Side-chain preferences of a minibinder modelled against bacterial inosine-5'-monophosphate dehydrogenase

The starting design was a 67-residue minibinder that laid three strands and a loop against a largely helical surface of bacterial inosine-5'-monophosphate dehydrogenase. All structures and binding effects described here were inferred by computation, and none was observed experimentally.

The target sequence, which may be a single domain of the enzyme, was: MNVGHILKAKGADVFTLRPEVSLAEVVQVLAERRIGAIVLVDEAGRVAGIVSERDVVRVLAKFGAGVLEKPIGEAMTVKVKTCSSETAIEEVLAIMTKGRFRHLPVIDGGRLSGIVSIGDVVKTKIEEAEREAEQMREYIAAG

The starting binder sequence was: MVRRYTVTSPSGKEYEVFIDDDDEVDVYSDDGPVMADGPRRPGRERDYFVFMVLDEEEASLFTVYLD

Structure prediction before any mutation:
Amino acid sequence: MNVGHILKAKGADVFTLRPEVSLAEVVQVLAERRIGAIVLVDEAGRVAGIVSERDVVRVLAKFGAGVLEKPIGEAMTVKVKTCSSETAIEEVLAIMTKGRFRHLPVIDGGRLSGIVSIGDVVKTKIEEAEREAEQMREYIAAG
Amino acid sequence: MVRRYTVTSPSGKEYEVFIDDDDEVDVYSDDGPVMADGPRRPGRERDYFVFMVLDEEEASLFTVYLD
């Protein structure tokens, strides 16, 4: 299984904003779209970072409500770590674990293709385990 | 309400697991918080959670029943 299989199953939808937007605008989009993360894409089309609900809570707790008016890049350090559609699920788990990332943007051919979350990856692993268990039960019953 | 469980990985490492009414799974070890996620599943007599704990040395899959 790779990231491409996840994107085909869940969809490749990802919400993007420019890195120049304010933290307040990021908060509004997260709430309106009911999504956990937004990918920042610059005018050249390159992924500049990702911002999660957890990041927003952390920044507000540290700096207070006044930070809402600041551009996102001034409010926080924006990390950039990505994967591709061909990245194996096991490698994605390793990246997420080592870097403590709950989301990764997916880049194919230099373009943003989607986003994968820890929940997507875990769901895929659970479904694989369940499929293997069902195949074992069918073998036993056939035997 | 927050439900608490203790689970042990194949290597013998113990984790405390907290699951709240919003189905949020929070996991801790002696070294502090550990990243984890997984869905609630319908069960025959009661629901359960299947979740993965992503520790740097070991990723483990656990099942706990609600009650």
């Amino acid at each position: 299984m790779n990231v491409g299989h996840i994107l085909k199953a869940k969809g490749a939808d990802v919400f993007t904003l420019r890195p120049e937007v304010s933290l307040a605008e990021v908060v509004q989009v997260l709430a309106e779209r009911r999504i956990g993360a937004i990918v920042l894409v610059d005018e050249a089309g390159r992924v500049a970072g990702i911002v999660s609900e957890r990041d927003v809570v952390r920044v507000l707790a540290k700096f207070g409500a006044g930070v809402l008016e600041k551009p996102i890049g001034e409010a926080m350090t924006v990390k950039v770590k990505t994967c591709s559609s061909e990245t194996a699920i096991e490698e994605v788990l390793a990246i997420m674990t080592k870097g403590r990332f709950r989301h990764l943007p997916v880049i194919d051919g230099g373009r943003l293709s989607g986003i994968v979350s820890i929940g997507d990856v875990v769901k895929t692993k659970i479904e694989e385990a369940e499929r293997e268990a069902e195949q074992m039960r069918e073998y036993i019953a056939a035997g | 309400m927050v439900r608490r469980y203790t689970v042990t990985s194949p290597s013998g490492k113990e984790y405390e697991v907290f699951i709240d009414d919003d189905d949020e799974v929070d996991v801790y070890s002696d070294d502090g918080p550990v990243m984890a996620d997984g869905p609630r599943r319908p069960g025959r007599e009661r629901d359960y959670f299947v979740f993965m704990v992503l520790d740097e040395e070991e990723a483990s899959l656990f099942t706990v029943y609600l009650d």

The binder's Met52 and Leu54 lay on a mostly nonpolar patch formed by target Leu93, Thr97, Ile118, Val122 and Lys125, while its Pro39, Val50 and Leu61 gathered around target Ile126. Binder Met35 reached from a loop to target Met96, Arg100 and Ile118. Salt bridges joined binder Asp37 to target Arg102 and binder Arg41 to target Glu130. Each trial made one swap in the template, meaning the best binder up to that point.

The first trial, Pro39Leu, replaced a strand proline that rested on target Ile126. The swap was predicted to strengthen binding and entered the template. Leu39 touched the same isoleucine, so no new partner explained the gain. Leucine may have covered it better, or suited the strand by restoring the backbone NH that proline lacks.

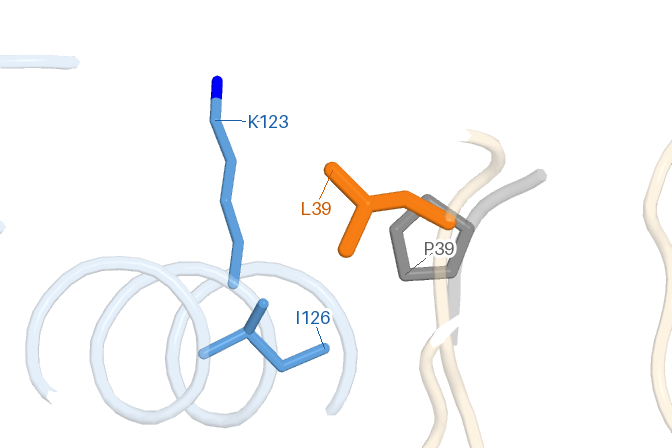
Pro39Leu is shown with the old side chain in gray, the new one in orange, and target Lys123 and Ile126 in blue. Here and below, any dashes link polar atoms that lie close in one sampled model; some don't hold up in repeat predictions, and the text doesn't count them.

Leu54Gln put an amide in place of a leucine that lay against target Leu93, Thr97 and Ile118. The calculation strongly disfavored it, and Leu54 stayed. The variant could not be placed reliably on the target, probably because a polar group is costly to bury in this nonpolar patch.

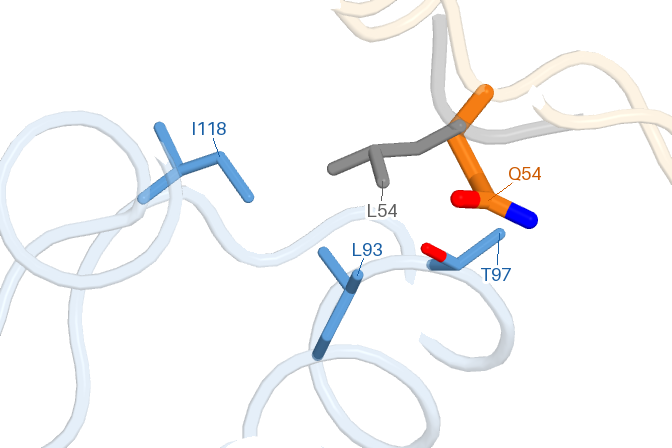
Leu54Gln is shown with target Leu93, Thr97 and Ile118.

Phe51Glu changed a residue that only grazed target Ile126. Binding was predicted to weaken greatly, and the template was kept. No dependable binding mode emerged. Because side chains alternate between the faces of a strand, Phe51 probably pointed into the binder's own core, where losing a large hydrophobic group could unsettle the fold.

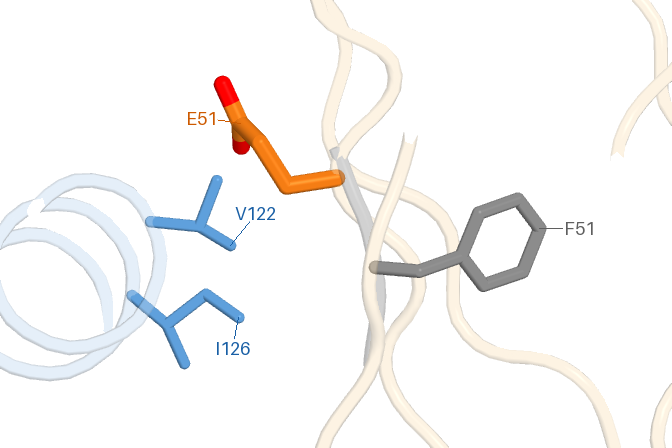
Phe51Glu is overlaid on the template's pose, beside target Val122 and Ile126.

Asp37Tyr replaced an aspartate that, in the current template, sat against target Gly119 and Val122. This swap was disfavored by the calculation and dropped. Tyrosine kept both partners and added target Ile118, while binder Leu39 reached target Lys123. These extra contacts did not explain the result, though removing a negative charge near target Arg102 may have mattered.

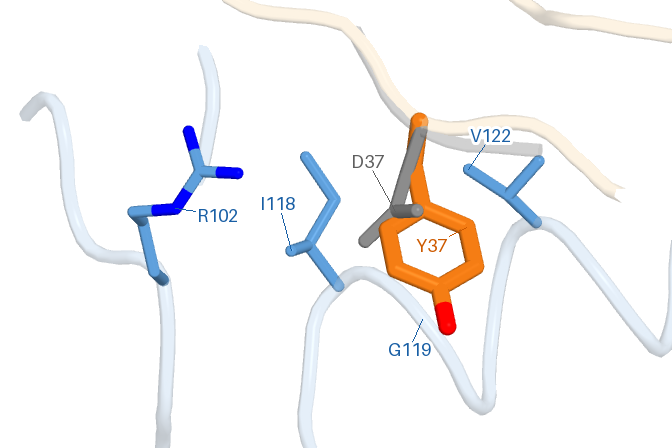
Asp37Tyr appears among target Arg102, Ile118, Gly119 and Val122.

In Met52Phe, a ring replaced the methionine touching target Leu93, Val122 and Lys125. Predicted binding weakened, so methionine was retained. Phenylalanine met the same residues and binder Arg41 settled against target Glu130, but binder Met35 lost target Ile118 and binder Leu61 lost target Ile126. The rigid ring may have shifted the sheet where a flexible chain had fitted.

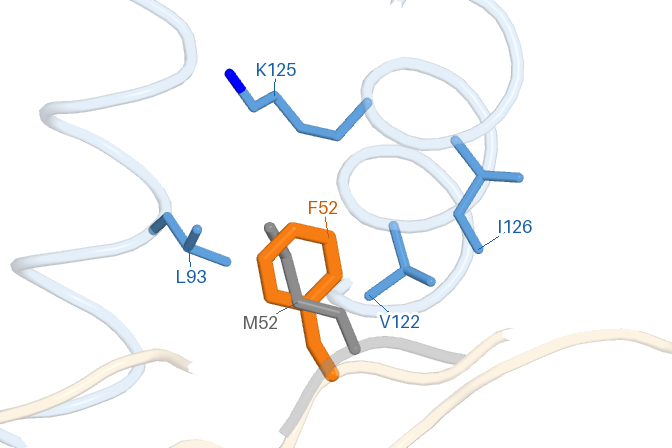
Met52Phe is drawn with target Leu93, Val122, Lys125 and Ile126.

Met35Phe made the same exchange in the loop, where methionine contacted target Met96, Arg100 and Ile118. It was predicted to weaken binding sharply and was not kept. The ring lay against target Arg100 and Arg102, away from Met96 and Ile118, and binder Asp37 and Leu61 lost target Gly119 and Ile126, respectively. The nonpolar recess seemed to need a slender, flexible side chain.

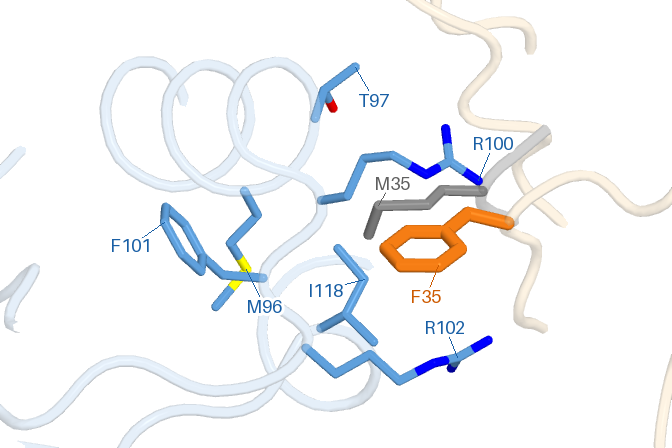
Met35Phe is shown with target Met96, Thr97, Arg100, Phe101, Arg102 and Ile118.

Glu56Asp shortened a loop residue that brushed target Thr97 and Lys98. The calculation was essentially indifferent, and Glu56 remained. Asp56 formed a salt bridge with target Arg100, but an exposed ion pair competes with water and may have added little.

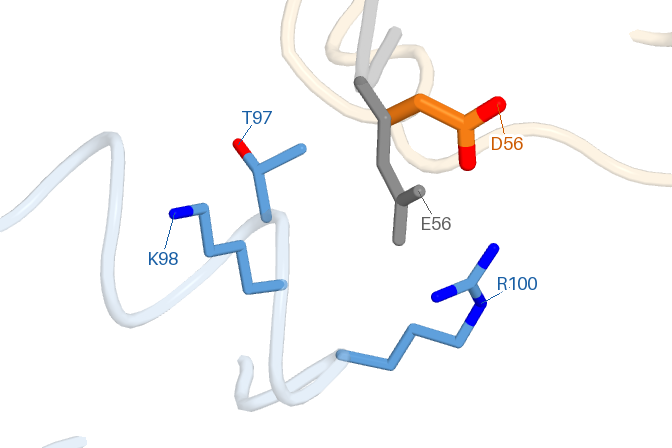
Glu56Asp appears beside target Thr97, Lys98 and Arg100.

Ala36Arg introduced a long, charged side chain where alanine had only marginal contact with target Arg102. A large loss of binding was predicted, leaving the template unchanged. The new arginine came close to the target's Arg54 and Arg102, and binder Asp37 lost target Gly119. Added bulk was a plausible cause, compounded by repulsion between positive charges.

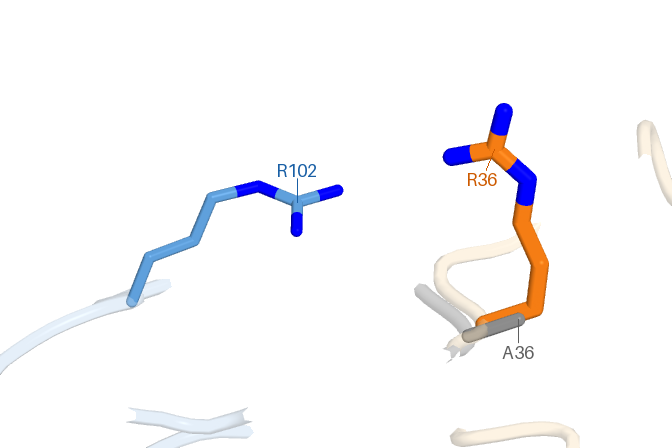
Ala36Arg is drawn next to target Arg102.

Leu61Met exchanged a strand leucine resting on target Ile126 for a longer, unbranched residue. The calculation favored the swap, and it joined Leu39 in the template. Met61 extended along the target helix across Lys125, Ile126 and Ala129, while binder Met35 gained target Phe101 and binder Ala59 gained target Leu93. Its greater reach probably let the sheet sit more closely.

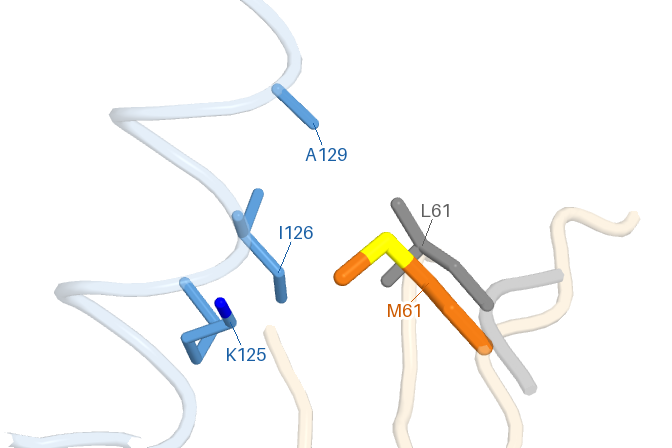
Leu61Met is shown against target Lys125, Ile126 and Ala129.

Ala36Leu enlarged the alanine that now lay just within reach of target Arg102 and Ile118. It was heavily disfavored by the calculation and discarded. Leucine found no consistent partner on the target, and binder Met35 lost target Phe101. Since leucine is uncharged, the result suggested that size was the difficulty it shared with arginine.

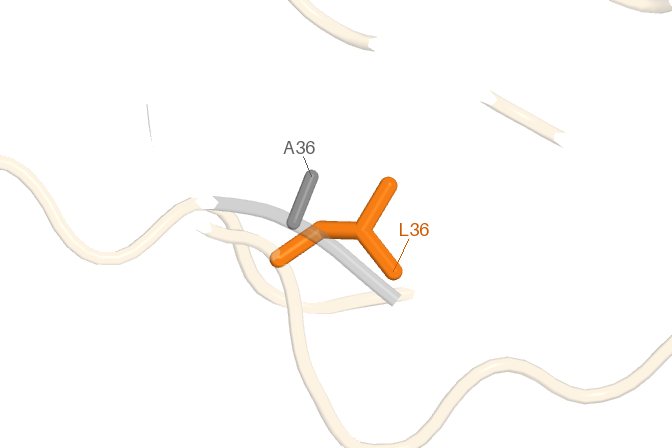
Ala36Leu is shown with the earlier binder laid onto the new pose, and no target residue near enough to draw.

Met35Tyr replaced the loop methionine, which in this template touched target Met96, Arg100, Phe101, Arg102 and Ile118. Predicted binding fell steeply, and Met35 stayed. Tyrosine held only Arg102 and Ile118, while binder Leu54 lost target Thr97 and binder Ala59 lost target Leu93. Like phenylalanine, it failed to reach target Met96, consistent with a recess poorly shaped for rings.

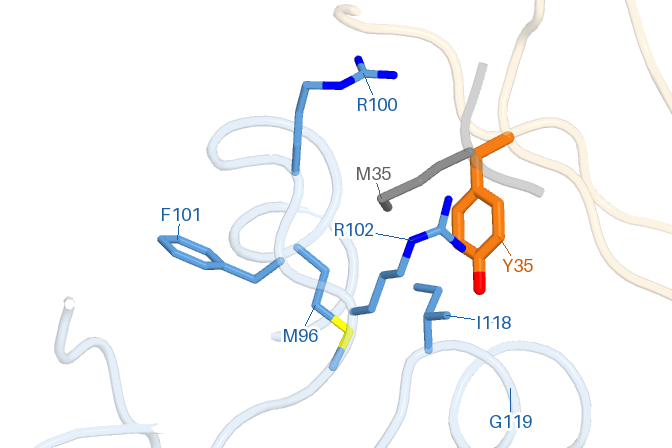
Met35Tyr appears with target Met96, Arg100, Phe101, Arg102, Ile118 and Gly119.

Tyr48Phe removed the hydroxyl from a strand residue in slight contact with target Glu130. Predicted binding was about the same, so the template kept tyrosine. Phe48 made no persistent contact with the target, suggesting that the hydroxyl had contributed little at this peripheral position.

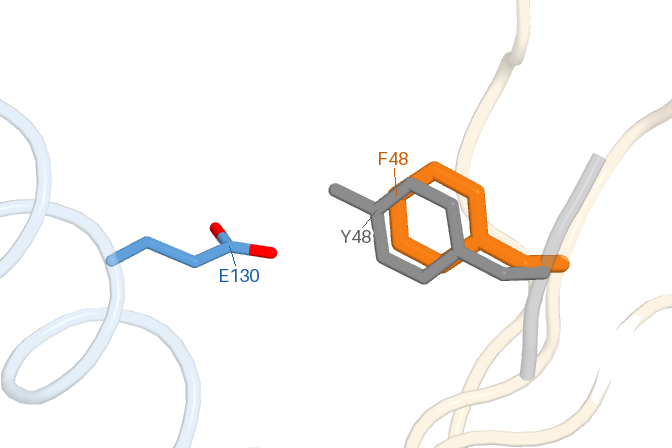
Tyr48Phe is drawn near target Glu130.

Val50Leu lengthened another of the residues surrounding target Ile126. The calculation showed no clear preference, and valine was retained. Leucine contacted the same isoleucine. Binder Leu39 gained target Lys123, whereas binder Met35 and Ala59 lost target Phe101 and Leu93, respectively, and these small shifts may have cancelled out.

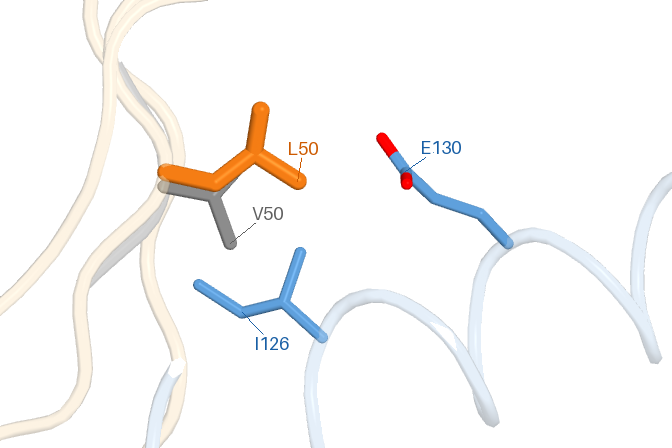
Val50Leu is shown with target Ile126 and Glu130.

Leu54Asp placed a carboxylate where leucine covered target Leu93, Thr97 and Ile118. The swap was predicted to weaken binding severely and was set aside. Aspartate kept Leu93 and Thr97, hydrogen bonding to the latter, but lost Ile118. The backbones of binder Pro33 and Ala36 gained hydrogen bonds to target Arg100 and Arg102, and binder Asp37 paired with Arg102, while binder Met35 and Ala59 lost target Phe101 and Leu93. As with glutamine, the likely cost was a polar group on a nonpolar patch, which the new bonds apparently could not repay.

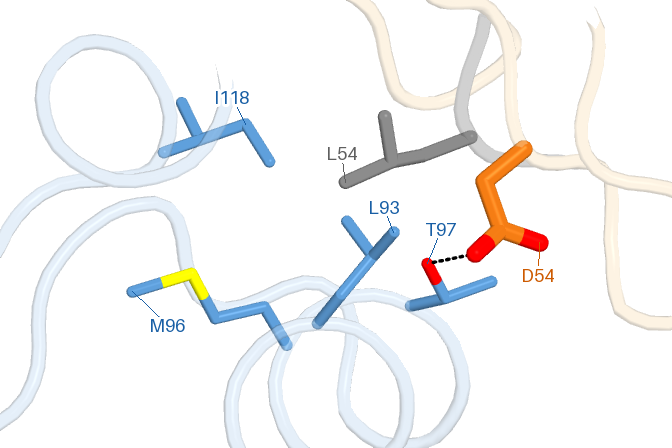
Leu54Asp appears among target Leu93, Met96, Thr97 and Ile118.

Phe51Ser substituted a small polar residue for the ring that skimmed target Ile126. The calculation strongly disfavored it, and Phe51 was kept. Again the binder had no reliable placement. Serine carries no charge, so the result pointed to lost hydrophobic bulk within the binder.

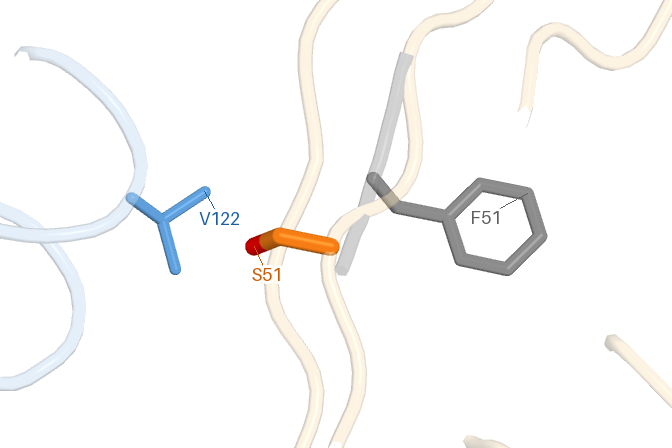
Phe51Ser is overlaid on the template's pose, near target Val122.

Ala59Leu enlarged a strand residue that touched target Leu93. It was predicted to strengthen binding and was carried forward with Leu39 and Met61. Leu59 spanned target Leu93 and Thr97, and binder Glu56 settled against target Thr97 and Lys98. The larger side chain probably filled spare room at the edge of the patch covered by binder Leu54.

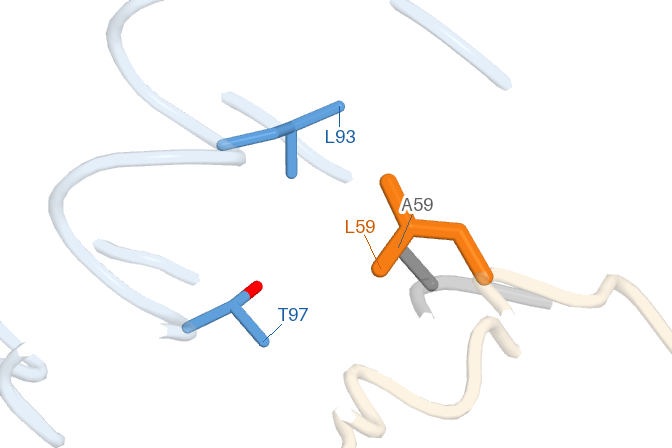
Ala59Leu is drawn against target Leu93 and Thr97.

Ala36Gly removed the methyl group from a residue whose backbone now hydrogen bonded to target Arg102. The predicted effect was neutral, and alanine stayed. Glycine lost that bond and only brushed target Arg102 and Ile118, while binder Leu39 gained target Lys123. Smallness seemed to matter more here than either the methyl group or the hydrogen bond.

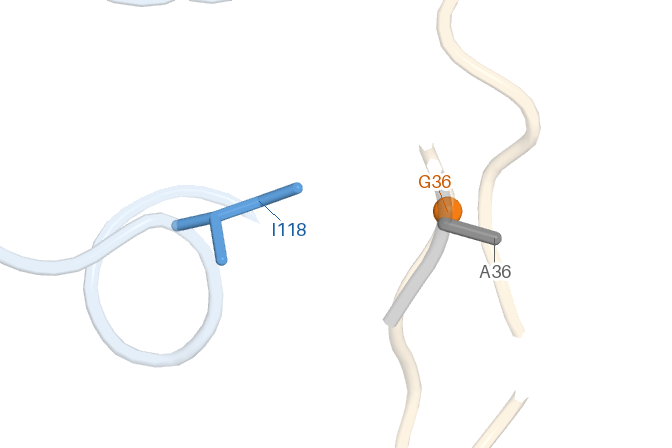
Ala36Gly is shown beside target Ile118.

Phe51Leu put a smaller hydrophobic residue in place of the phenylalanine, still at the fringe of target Ile126. Binding was predicted to weaken, and the swap was not adopted. Leu51 had no stable target contact, although the backbone of binder Pro33 hydrogen bonded to target Arg100 and binder Leu39 reached target Lys123. The penalty was milder than with glutamate or serine, as expected if leucine partly filled the ring's place in the core.

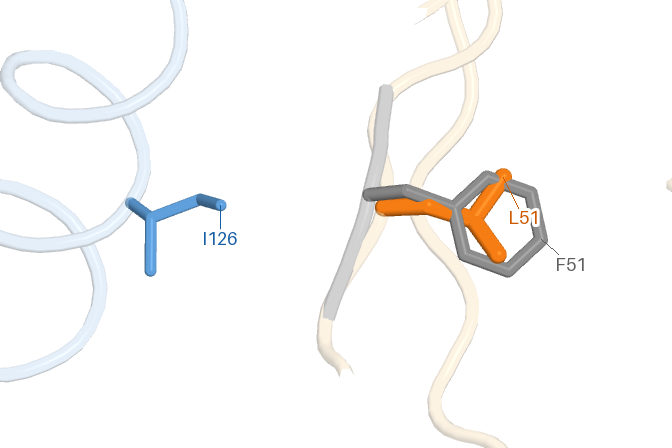
Phe51Leu appears with target Ile126.

Met35Tyr was then tried in the template containing Leu59, where methionine touched target Met96, Arg100 and Ile118. The calculation disfavored it by a wide margin, and the template stood. Tyrosine hydrogen bonded to the backbone of target Arg100 and lay against Arg100, Arg102 and Ile118, but binder Asp37 lost target Ile118 and binder Glu56 lost target Lys98. Once more the ring missed target Met96, and a hydrogen bond did not appear to compensate for the poorer fit.

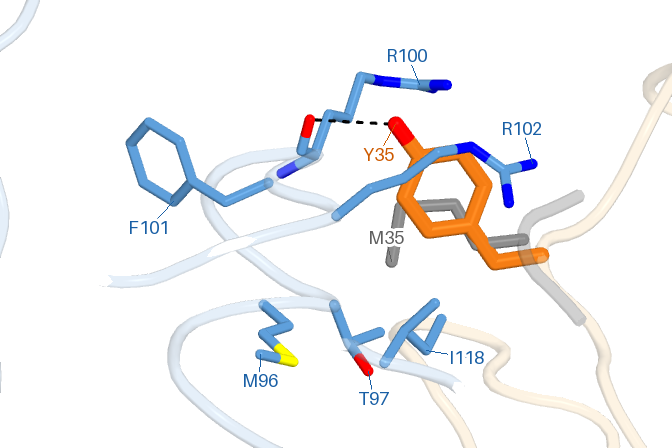
Met35Tyr is drawn with target Met96, Thr97, Arg100, Phe101, Arg102 and Ile118.

The best design overall combined Pro39Leu, Leu61Met and Ala59Leu. It was strongly favored by the calculation over the starting design, and its interface was modelled with confidence.

Its sequence was: MVRRYTVTSPSGKEYEVFIDDDDEVDVYSDDGPVMADGLRRPGRERDYFVFMVLDEEELSMFTVYLD

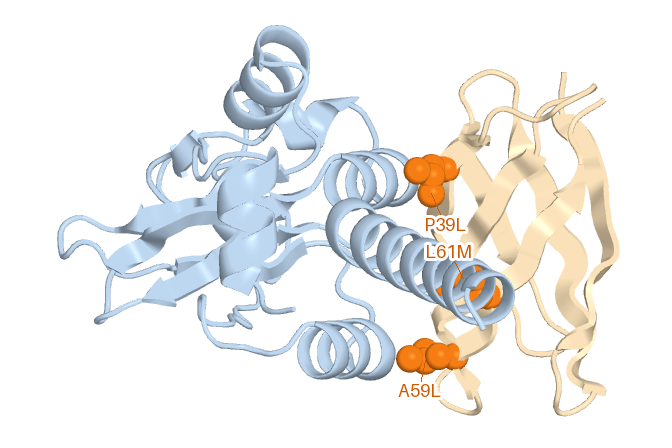
The whole final complex is shown with the target in pale blue, the binder in pale orange, and the side chains changed from the start as orange spheres.

Taken together, the predictions favored a broad aliphatic surface laid across the target's helices. Binder Leu54 and Leu59 covered target Leu93 and Thr97, with Leu54 also reaching Ile118. Binder Leu39, Val50 and Met61 surrounded target Ile126, and leucine served about as well as valine at position 50. Flexible methionine was preferred to the aromatic residues tried at binder position 35, facing target Met96, Arg100 and Ile118, and at position 52, facing target Val122 and Lys125. Behind and beside this surface, the calculation favored phenylalanine at binder position 51, probably to support the fold, alanine or glycine at 36, and aspartate over tyrosine at 37. The salt bridge from binder Arg41 to target Glu130 was present in the final model, but its contribution was untested.

The changes to avoid, on these predictions, were polar residues at binder positions 51 and 54, rings at 35 and 52, and bulk at 36, whether charged or not. Conservative swaps at the peripheral positions 48 and 56 made little difference, and new hydrogen bonds or salt bridges were no guarantee of improvement. Every predicted gain came from giving a longer nonpolar side chain to a position that already touched a hydrophobic residue of the target.